# Minibinder substitutions against a Planctomycetota carrier domain-containing protein

The target is a carrier domain-containing protein from Planctomycetota, possibly a single domain of it.

Target sequence: MTPSIADAVTTTIRSVLRDTGRDGREITPASVLAADIGLDSLDLAQTIVLLERSLGIDPFRSAPTTGSRPPLRTVSDLIAIYTSALNDSLDHS

Starting minibinder: QSIVDIVIDALIRFDKRQKDPEDKFENFDRDILRDYLEKIENEKDEEKIEEIADKLVNELAKKKKKPGKSIKKIAKIIKKYIILLFRLYRLLQ

Here is the predicted structure of the unmutated complex.
Amino acid sequence: MTPSIADAVTTTIRSVLRDTGRDGREITPASVLAADIGLDSLDLAQTIVLLERSLGIDPFRSAPTTGSRPPLRTVSDLIAIYTSALNDSLDHS
Amino acid sequence: QSIVDIVIDALIRFDKRQKDPEDKFENFDRDILRDYLEKIENEKDEEKIEEIADKLVNELAKKKKKPGKSIKKIAKIIKKYIILLFRLYRLLQ
């Protein structure tokens, strides 16, 4: 079974939390990254770095499309950003 | 709290999380950090932003008493964190 983007995001967040002793927190697509999970800016940056290494894509390399401001508040927001970027990569290959 | 202060705090926390002393930069000069990070805050050109970040991490590396083999790897990670933190701050605003 090929792991989904959702699985990669969730696993990566868990690994970031485990490294800092904050494991055991519930992670669902509706979870708010800051308020529910407790990711601060460094944690989120670490999550993005690890996702780039595992998925081979960097949707944050440049600013998003002008006039477009995709939300980045919940786990589902992060999944959507990587899903869109992965679809673009697959179209290229 | 300004984005520059947020990034400074994040870099200090990142350094404290490193387990190996050879991976730590230990003696952060907050004035030097602020000077470089303010230049990044005001810069729009991605190549210039990377150049400024490179200069910052090179300054940090000069202050390390016994730089190990990992110093270039850690410098690249710090550079990625700086760039990501500015992008994430702009996205979350």

Binding was never measured, and every structure and outcome here is a computational prediction.

## Round 1: p.Leu91Trp

With p.Leu91Trp, in binder helix 4, predicted affinity rises sharply over the starting design. The model cannot place the starting binder reliably, whereas Trp91 settles against target Phe60, Pro64, Pro70, Leu72 and Ile81 and hydrogen-bonds to the Pro70 backbone. The indole probably suits this nonpolar, mostly loop-built site because it combines a broad face with an NH donor. This variant becomes the reference, the design that later rounds build on and are compared with.

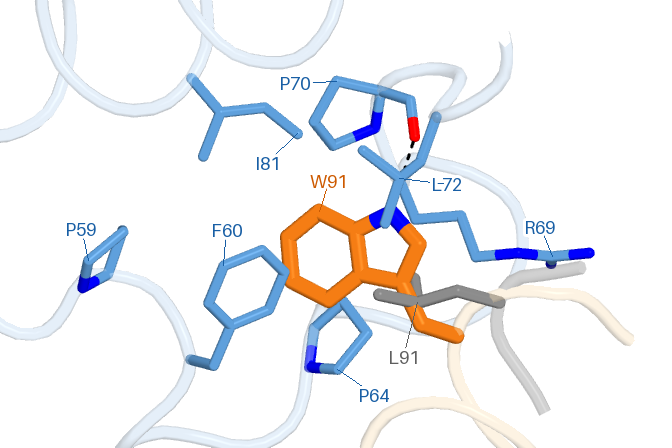
Binder p.Leu91Trp near target Phe60, Pro64, Pro70, Leu72 and Ile81, with the old side chain gray, the new one orange and target residues blue. Throughout, dashed lines are the polar contacts of just the one model drawn; the text counts only contacts that most of the models share.

## Round 2: p.Gln93Ser

The substitution p.Gln93Ser, at the binder's C-terminal tip, is predicted to be neutral. Gln93 only grazes target Arg69 and Ser93 makes no lasting contact, so there seems to be little to lose. Gln93 stays.

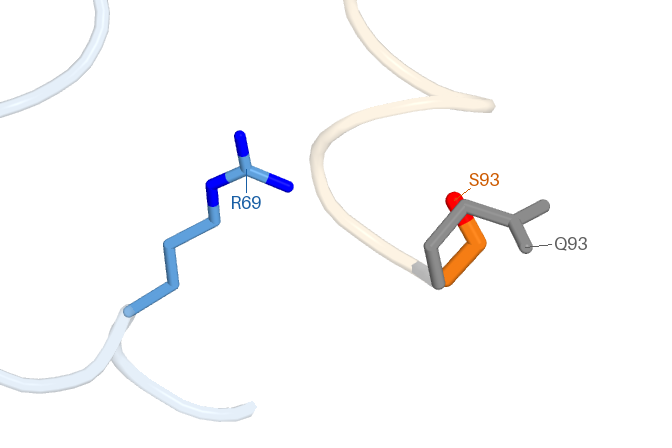
Binder p.Gln93Ser beside target Arg69.

## Round 3: p.Tyr81Trp + p.Leu92Glu

Computed binding holds level with p.Tyr81Trp + p.Leu92Glu, both in helix 4. Binder Tyr81 lies on target Leu42, Ala45, Gln46 and Val49. Trp81 gives up Val49 but adds a hydrogen bond to Gln46, while Glu92, like the leucine, just brushes target Leu72. Salt bridges from binder Arg17 to target Asp43 and binder Lys80 to target Glu52 disappear. Gains and losses may cancel, and neither substitution is kept.

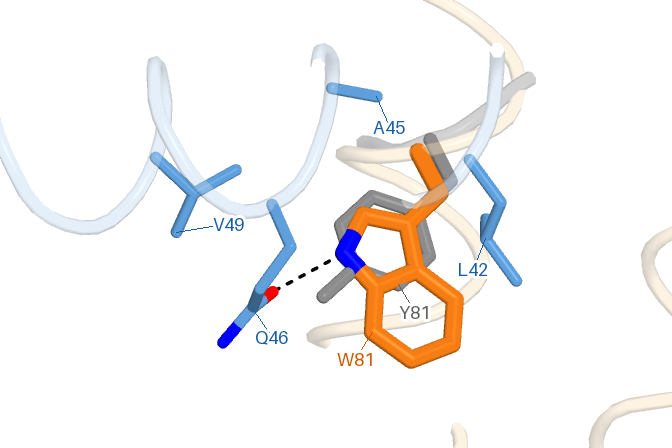
Binder p.Tyr81Trp with target Leu42, Ala45, Gln46 and Val49.

## Round 4: p.Tyr81Lys

The p.Tyr81Lys variant underperforms the reference in silico by a wide margin. The binder no longer has a dependable placement. A flexible, charged side chain is presumably a poor replacement for a ring covering the largely nonpolar helical surface at target Leu42, Ala45 and Val49.

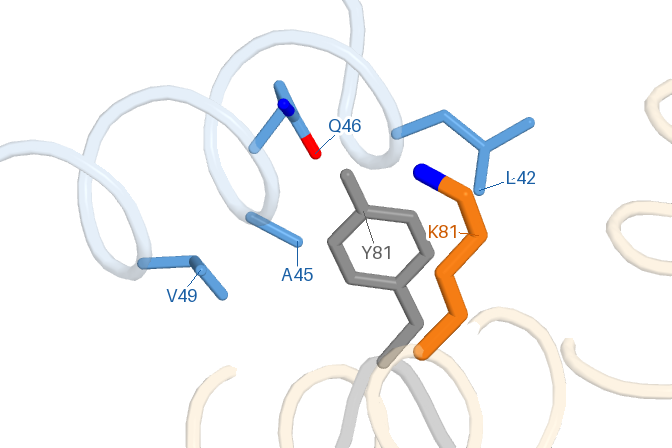
Binder p.Tyr81Lys shown against target Leu42, Ala45, Gln46 and Val49.

## Round 5: p.Ile77Glu + p.Leu84Ile

The helix 4 pair p.Ile77Glu + p.Leu84Ile leaves predicted affinity essentially unchanged. Glu77 turns a glancing contact with target Arg53 into a salt bridge, and Ile84 rests on target Ala45 and Ile48 as the leucine does. Binder Arg87, however, moves close to the like-charged target Arg61, which could offset the new bridge. The reference is retained.

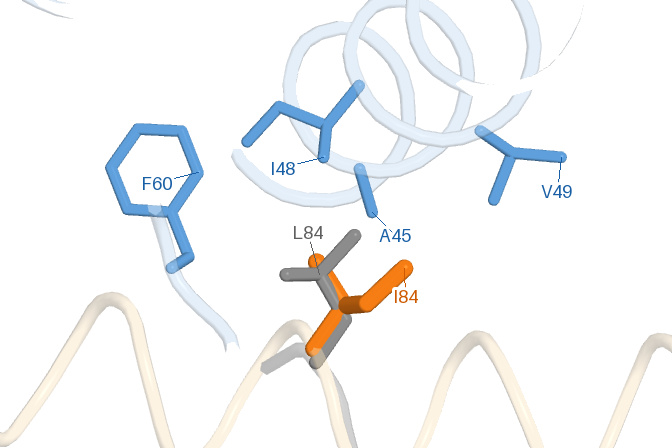
Binder p.Leu84Ile among target Ala45, Ile48, Val49 and Phe60.

## Round 6: p.Arg13His

In helix 1, p.Arg13His is disfavored by the calculation. Arg13 forms a salt bridge with Asp40 in a target loop, while His13 only skims target Leu42. Histidine is shorter and mostly uncharged, which likely explains why it cannot stand in. Arg13 remains.

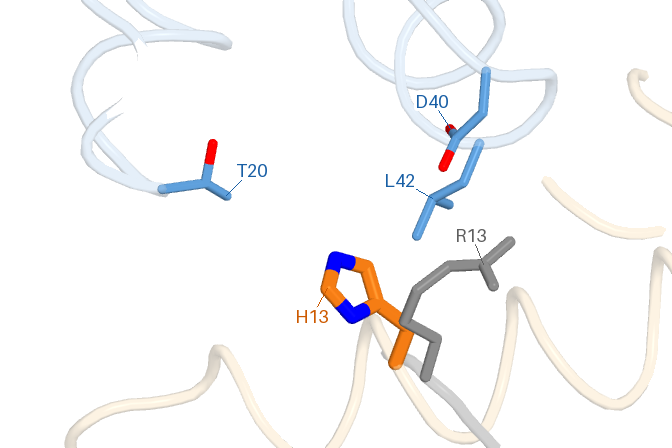
Binder p.Arg13His near target Thr20, Asp40 and Leu42.

## Round 7: p.Trp91Ala

Computed binding goes down steeply with p.Trp91Ala. A methyl group can supply neither the indole's packing around target Phe60 and Leu72 nor its hydrogen bond to Pro70, and the model loses any clear docking arrangement. This supports Trp91 as an anchor.

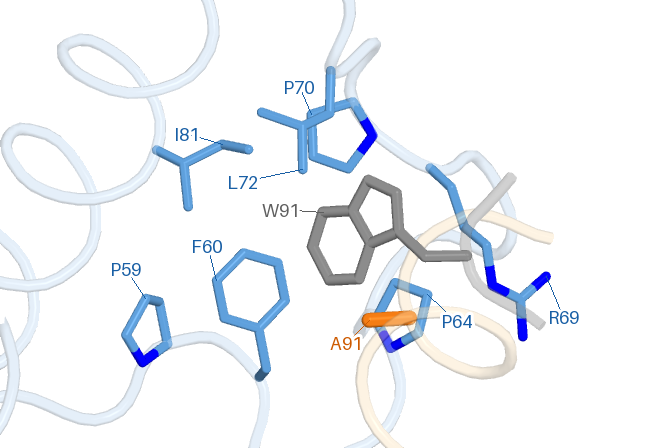
Binder p.Trp91Ala with target Phe60, Pro64, Pro70, Leu72 and Ile81.

## Round 8: p.Tyr81Ser

The substitution p.Tyr81Ser is predicted to be deleterious. Serine makes only faint contact with target Leu42, Ala45, Gln46 and Val49, all covered by the tyrosine. Binder Lys80 also loses its bridge to target Glu52, Trp91 loses its hydrogen bond to target Pro70, and Arg87 approaches target Arg61. The ring may therefore help seat the whole helix, and Tyr81 stays.

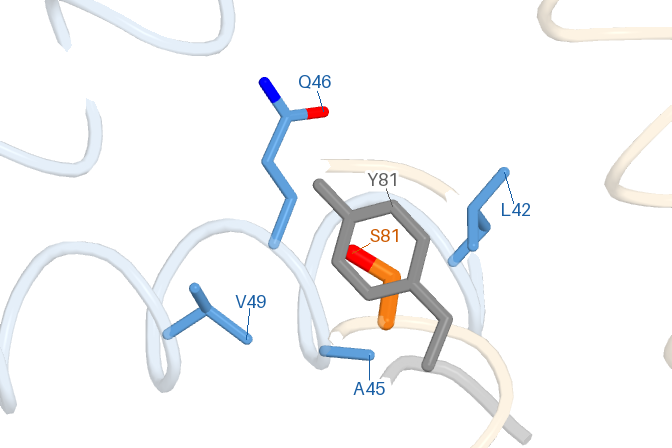
Binder p.Tyr81Ser facing target Leu42, Ala45, Gln46 and Val49.

## Round 9: p.Leu84Tyr

Predicted affinity falls with p.Leu84Tyr. In helix 4, Leu84 sits on target Ala45 and Ile48, but Tyr84 shifts to Ile48 and Val49. Binder Tyr81 comes off Ala45 as well, although Arg87 gains packing on target Phe60. Given that isoleucine is tolerated in round 5, the site seems sized for an aliphatic side chain. Leu84 is kept.

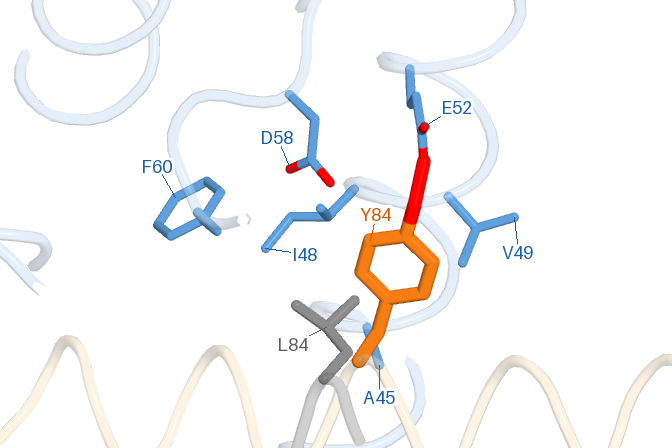
Binder p.Leu84Tyr among target Ala45, Ile48, Val49, Glu52, Asp58 and Phe60.

## Round 10: p.Leu88Ala

The calculation strongly disfavors p.Leu88Ala. Leu88 reaches from helix 4 to target Leu44, Ile48 and Phe60, and with alanine there the binder's position becomes uncertain. The truncation probably leaves a gap in the hydrophobic center of the interface.

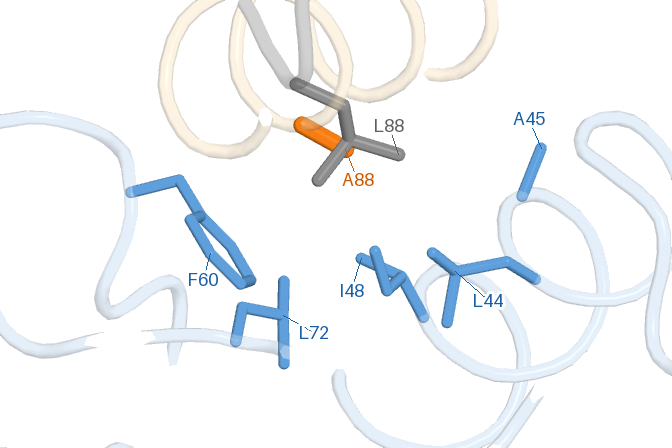
Binder p.Leu88Ala with target Leu44, Ala45, Ile48, Phe60 and Leu72.

## Round 11: p.Tyr89Leu + p.Leu92Gln

Near the end of helix 4, p.Tyr89Leu + p.Leu92Gln outperforms the reference in silico. Tyr89 has no persistent partner, and Leu89 lightly touches target Ser41. Where Leu92 only brushes target Leu72, Gln92 packs against it and hydrogen-bonds to its backbone. An amide is a plausible match for exposed loop backbone, but neither substitution is tested alone, so the credit cannot be assigned. Both enter the reference.

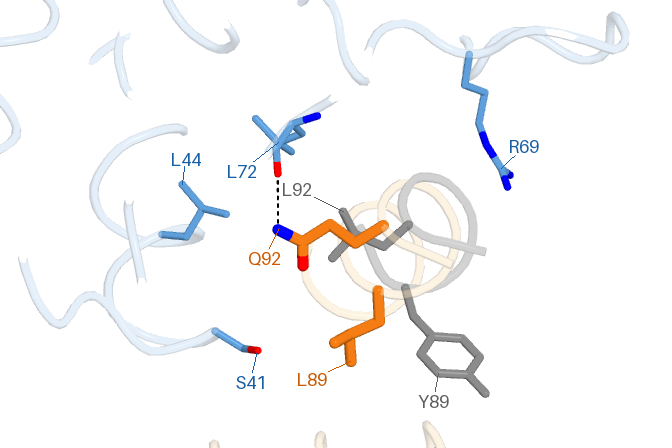
Binder p.Tyr89Leu + p.Leu92Gln near target Ser41, Leu44, Arg69 and Leu72.

## Round 12: p.Arg90Lys + p.Trp91Tyr

Computed binding goes down with p.Arg90Lys + p.Trp91Tyr. Lys90 preserves the main-chain hydrogen bond to target Arg69, and Tyr91 keeps the tryptophan's packing partners and its hydrogen bonds to target Arg69 and Pro70. The visible loss is the packing of binder Gln92 on target Leu72. A smaller ring may fill the site less well, but the contacts explain little and the two substitutions cannot be separated. Neither is adopted.

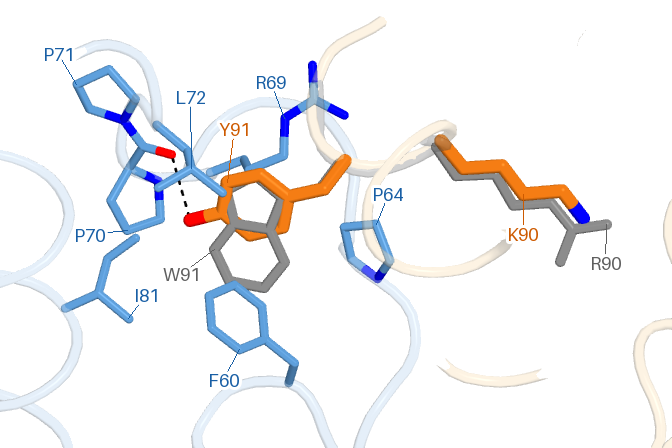
Binder p.Arg90Lys + p.Trp91Tyr with target Phe60, Pro64, Arg69, Pro70, Leu72 and Ile81.

## Round 13: p.Phe14Arg

The helix 1 substitution p.Phe14Arg is predicted to be beneficial. Arg14 lies against target Leu42 as the phenylalanine does, and binder Arg13 now joins it there. Meanwhile, binder Arg17 loses a salt bridge to target Asp40, Trp91 loses contact with target Ile81, and Gln92 loses its hydrogen bond to target Leu72. These changes do not clearly account for the gain, though extra positive charge may suit the nearby target Asp40 and Asp43. Arg14 is carried into the reference.

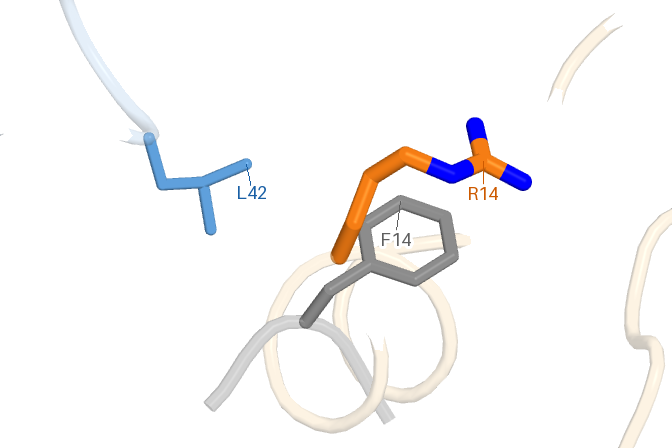
Binder p.Phe14Arg beside target Leu42.

## Round 14: p.Trp91Phe

With p.Trp91Phe, predicted affinity falls a long way. Phe91 still meets target Phe60, Pro64, Pro70 and Leu72, trades packing on Arg69 for Ile81, and keeps the main-chain bond to Arg69. Its ring has no donor for the Pro70 backbone, however. Losing that hydrogen bond, along with some ring area, is the likely cost. Trp91 stays.

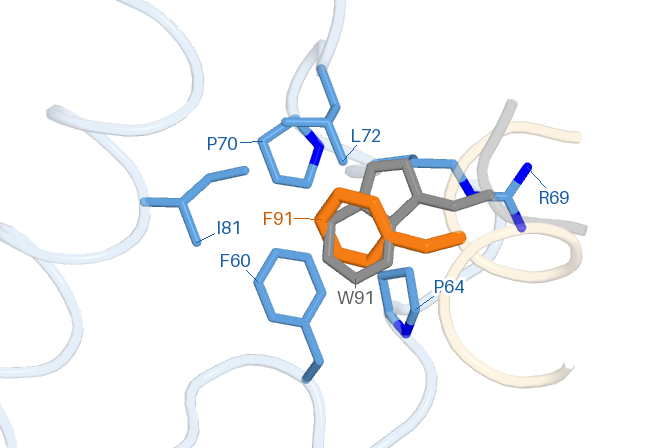
Binder p.Trp91Phe among target Phe60, Pro64, Arg69, Pro70, Leu72 and Ile81.

## Round 15: p.Trp91Met

The p.Trp91Met variant badly underperforms in silico. The model finds no convincing arrangement for the complex, just as with leucine or alanine here. Methionine offers neither a flat ring nor a donor for target Pro70, suggesting that hydrophobicity alone is not enough.

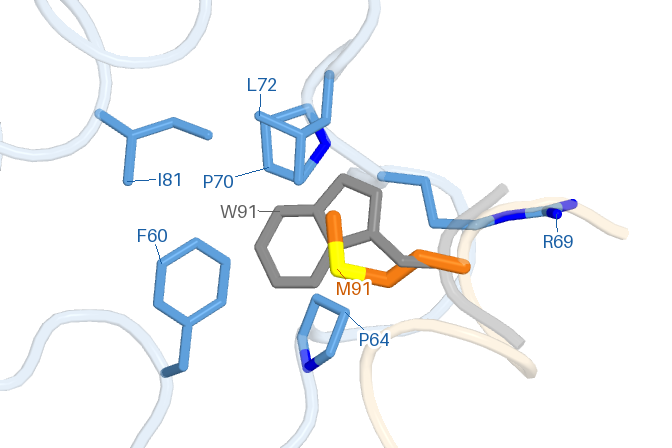
Binder p.Trp91Met shown with target Phe60, Pro64, Arg69, Pro70, Leu72 and Ile81.

## Round 16: p.Arg13Tyr + p.Leu88Met

Together, p.Arg13Tyr + p.Leu88Met are predicted to be strongly deleterious. In the reference, Arg13 pairs with target Asp40 and leans on Leu42, while Leu88 nestles among target Leu44, Ala45, Ile48 and Phe60. The variant cannot be placed with confidence. Tyrosine removes the charge and methionine alters the shape of a central contact, so either could be responsible. Both are discarded.

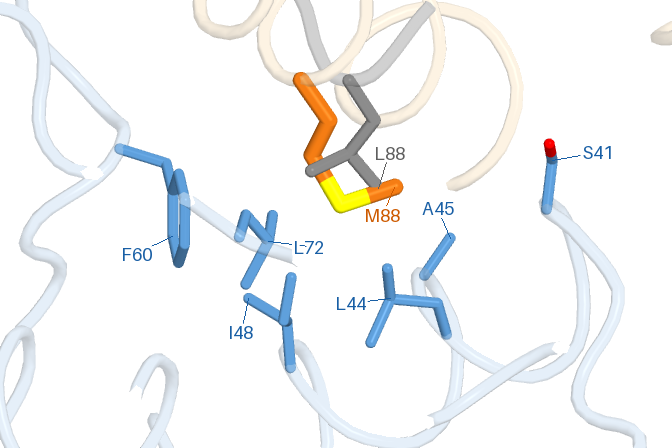
Binder p.Leu88Met with target Ser41, Leu44, Ala45, Ile48, Phe60 and Leu72.

## Round 17: p.Tyr81Thr + p.Leu85Ala

Computed binding drops heavily with p.Tyr81Thr + p.Leu85Ala. Thr81 holds target Leu42, Ala45 and Gln46 but misses Val49, and Ala85 only grazes target Ser41 and Ala45, where Leu85 packs. Binder Arg13 and Arg17 leave target Leu42, and Lys80 loses target Glu52. New contacts from binder Leu11, Arg14 and Glu46, to target Leu42, Gln46 and Arg61 respectively, do not compensate. Shrinking both helix 4 side chains probably reseats the binder, and the reference stands.

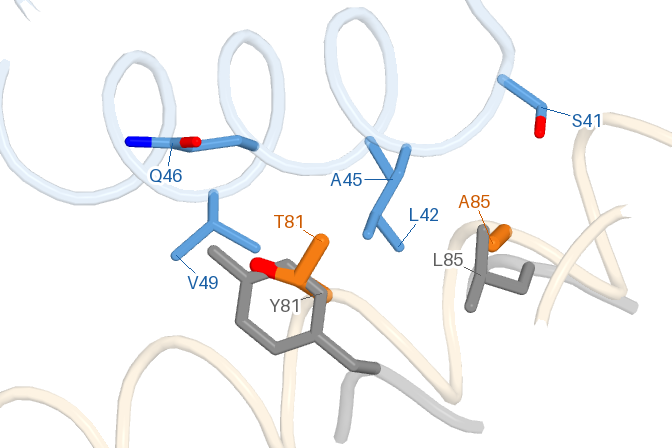
Binder p.Tyr81Thr + p.Leu85Ala near target Ser41, Leu42, Ala45, Gln46 and Val49.

## Final design: p.Phe14Arg + p.Tyr89Leu + p.Leu91Trp + p.Leu92Gln

The best design overall is the round 13 reference. It far outperforms the start in silico, and its interface is modelled with confidence.

Final sequence: QSIVDIVIDALIRRDKRQKDPEDKFENFDRDILRDYLEKIENEKDEEKIEEIADKLVNELAKKKKKPGKSIKKIAKIIKKYIILLFRLLRWQQ

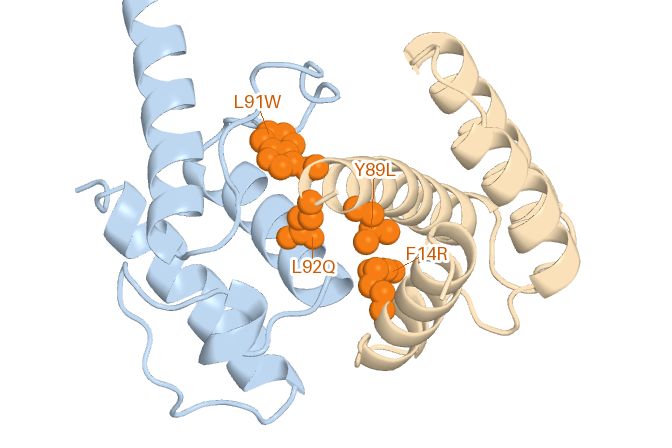
The final complex, with the target pale blue, the binder pale orange and side chains that differ from the start as orange spheres.

## What the target wants from a binder

The predictions favor an interface carried by binder helix 4. Position 91 wants tryptophan, which packs among target Phe60, Pro64, Pro70 and Leu72 and donates a hydrogen bond to the Pro70 backbone. Leu88 and a similarly sized aliphatic residue at 84 cover target Ala45, Ile48 and Phe60, with Leu85 alongside on Ser41 and Ala45. Position 81 favors a large aromatic over target Leu42, Ala45 and Gln46, either tyrosine or possibly tryptophan. Leu89 and Gln92 are favored as a pair.

Around this core, the predictions favor basic residues facing the target's acidic ones. Binder Arg13, Arg14 and Arg17 gather on target Leu42, with Arg13 bridging to Asp40 and Arg17 to Asp43, while binder Lys80 pairs with target Glu52.

The changes to avoid, on these calculations, are replacing Trp91, shrinking Leu88, putting a small polar residue or lysine at 81, placing tyrosine at 84 and removing the charge at 13. An added peripheral salt bridge or hydrogen bond does not guarantee higher predicted affinity.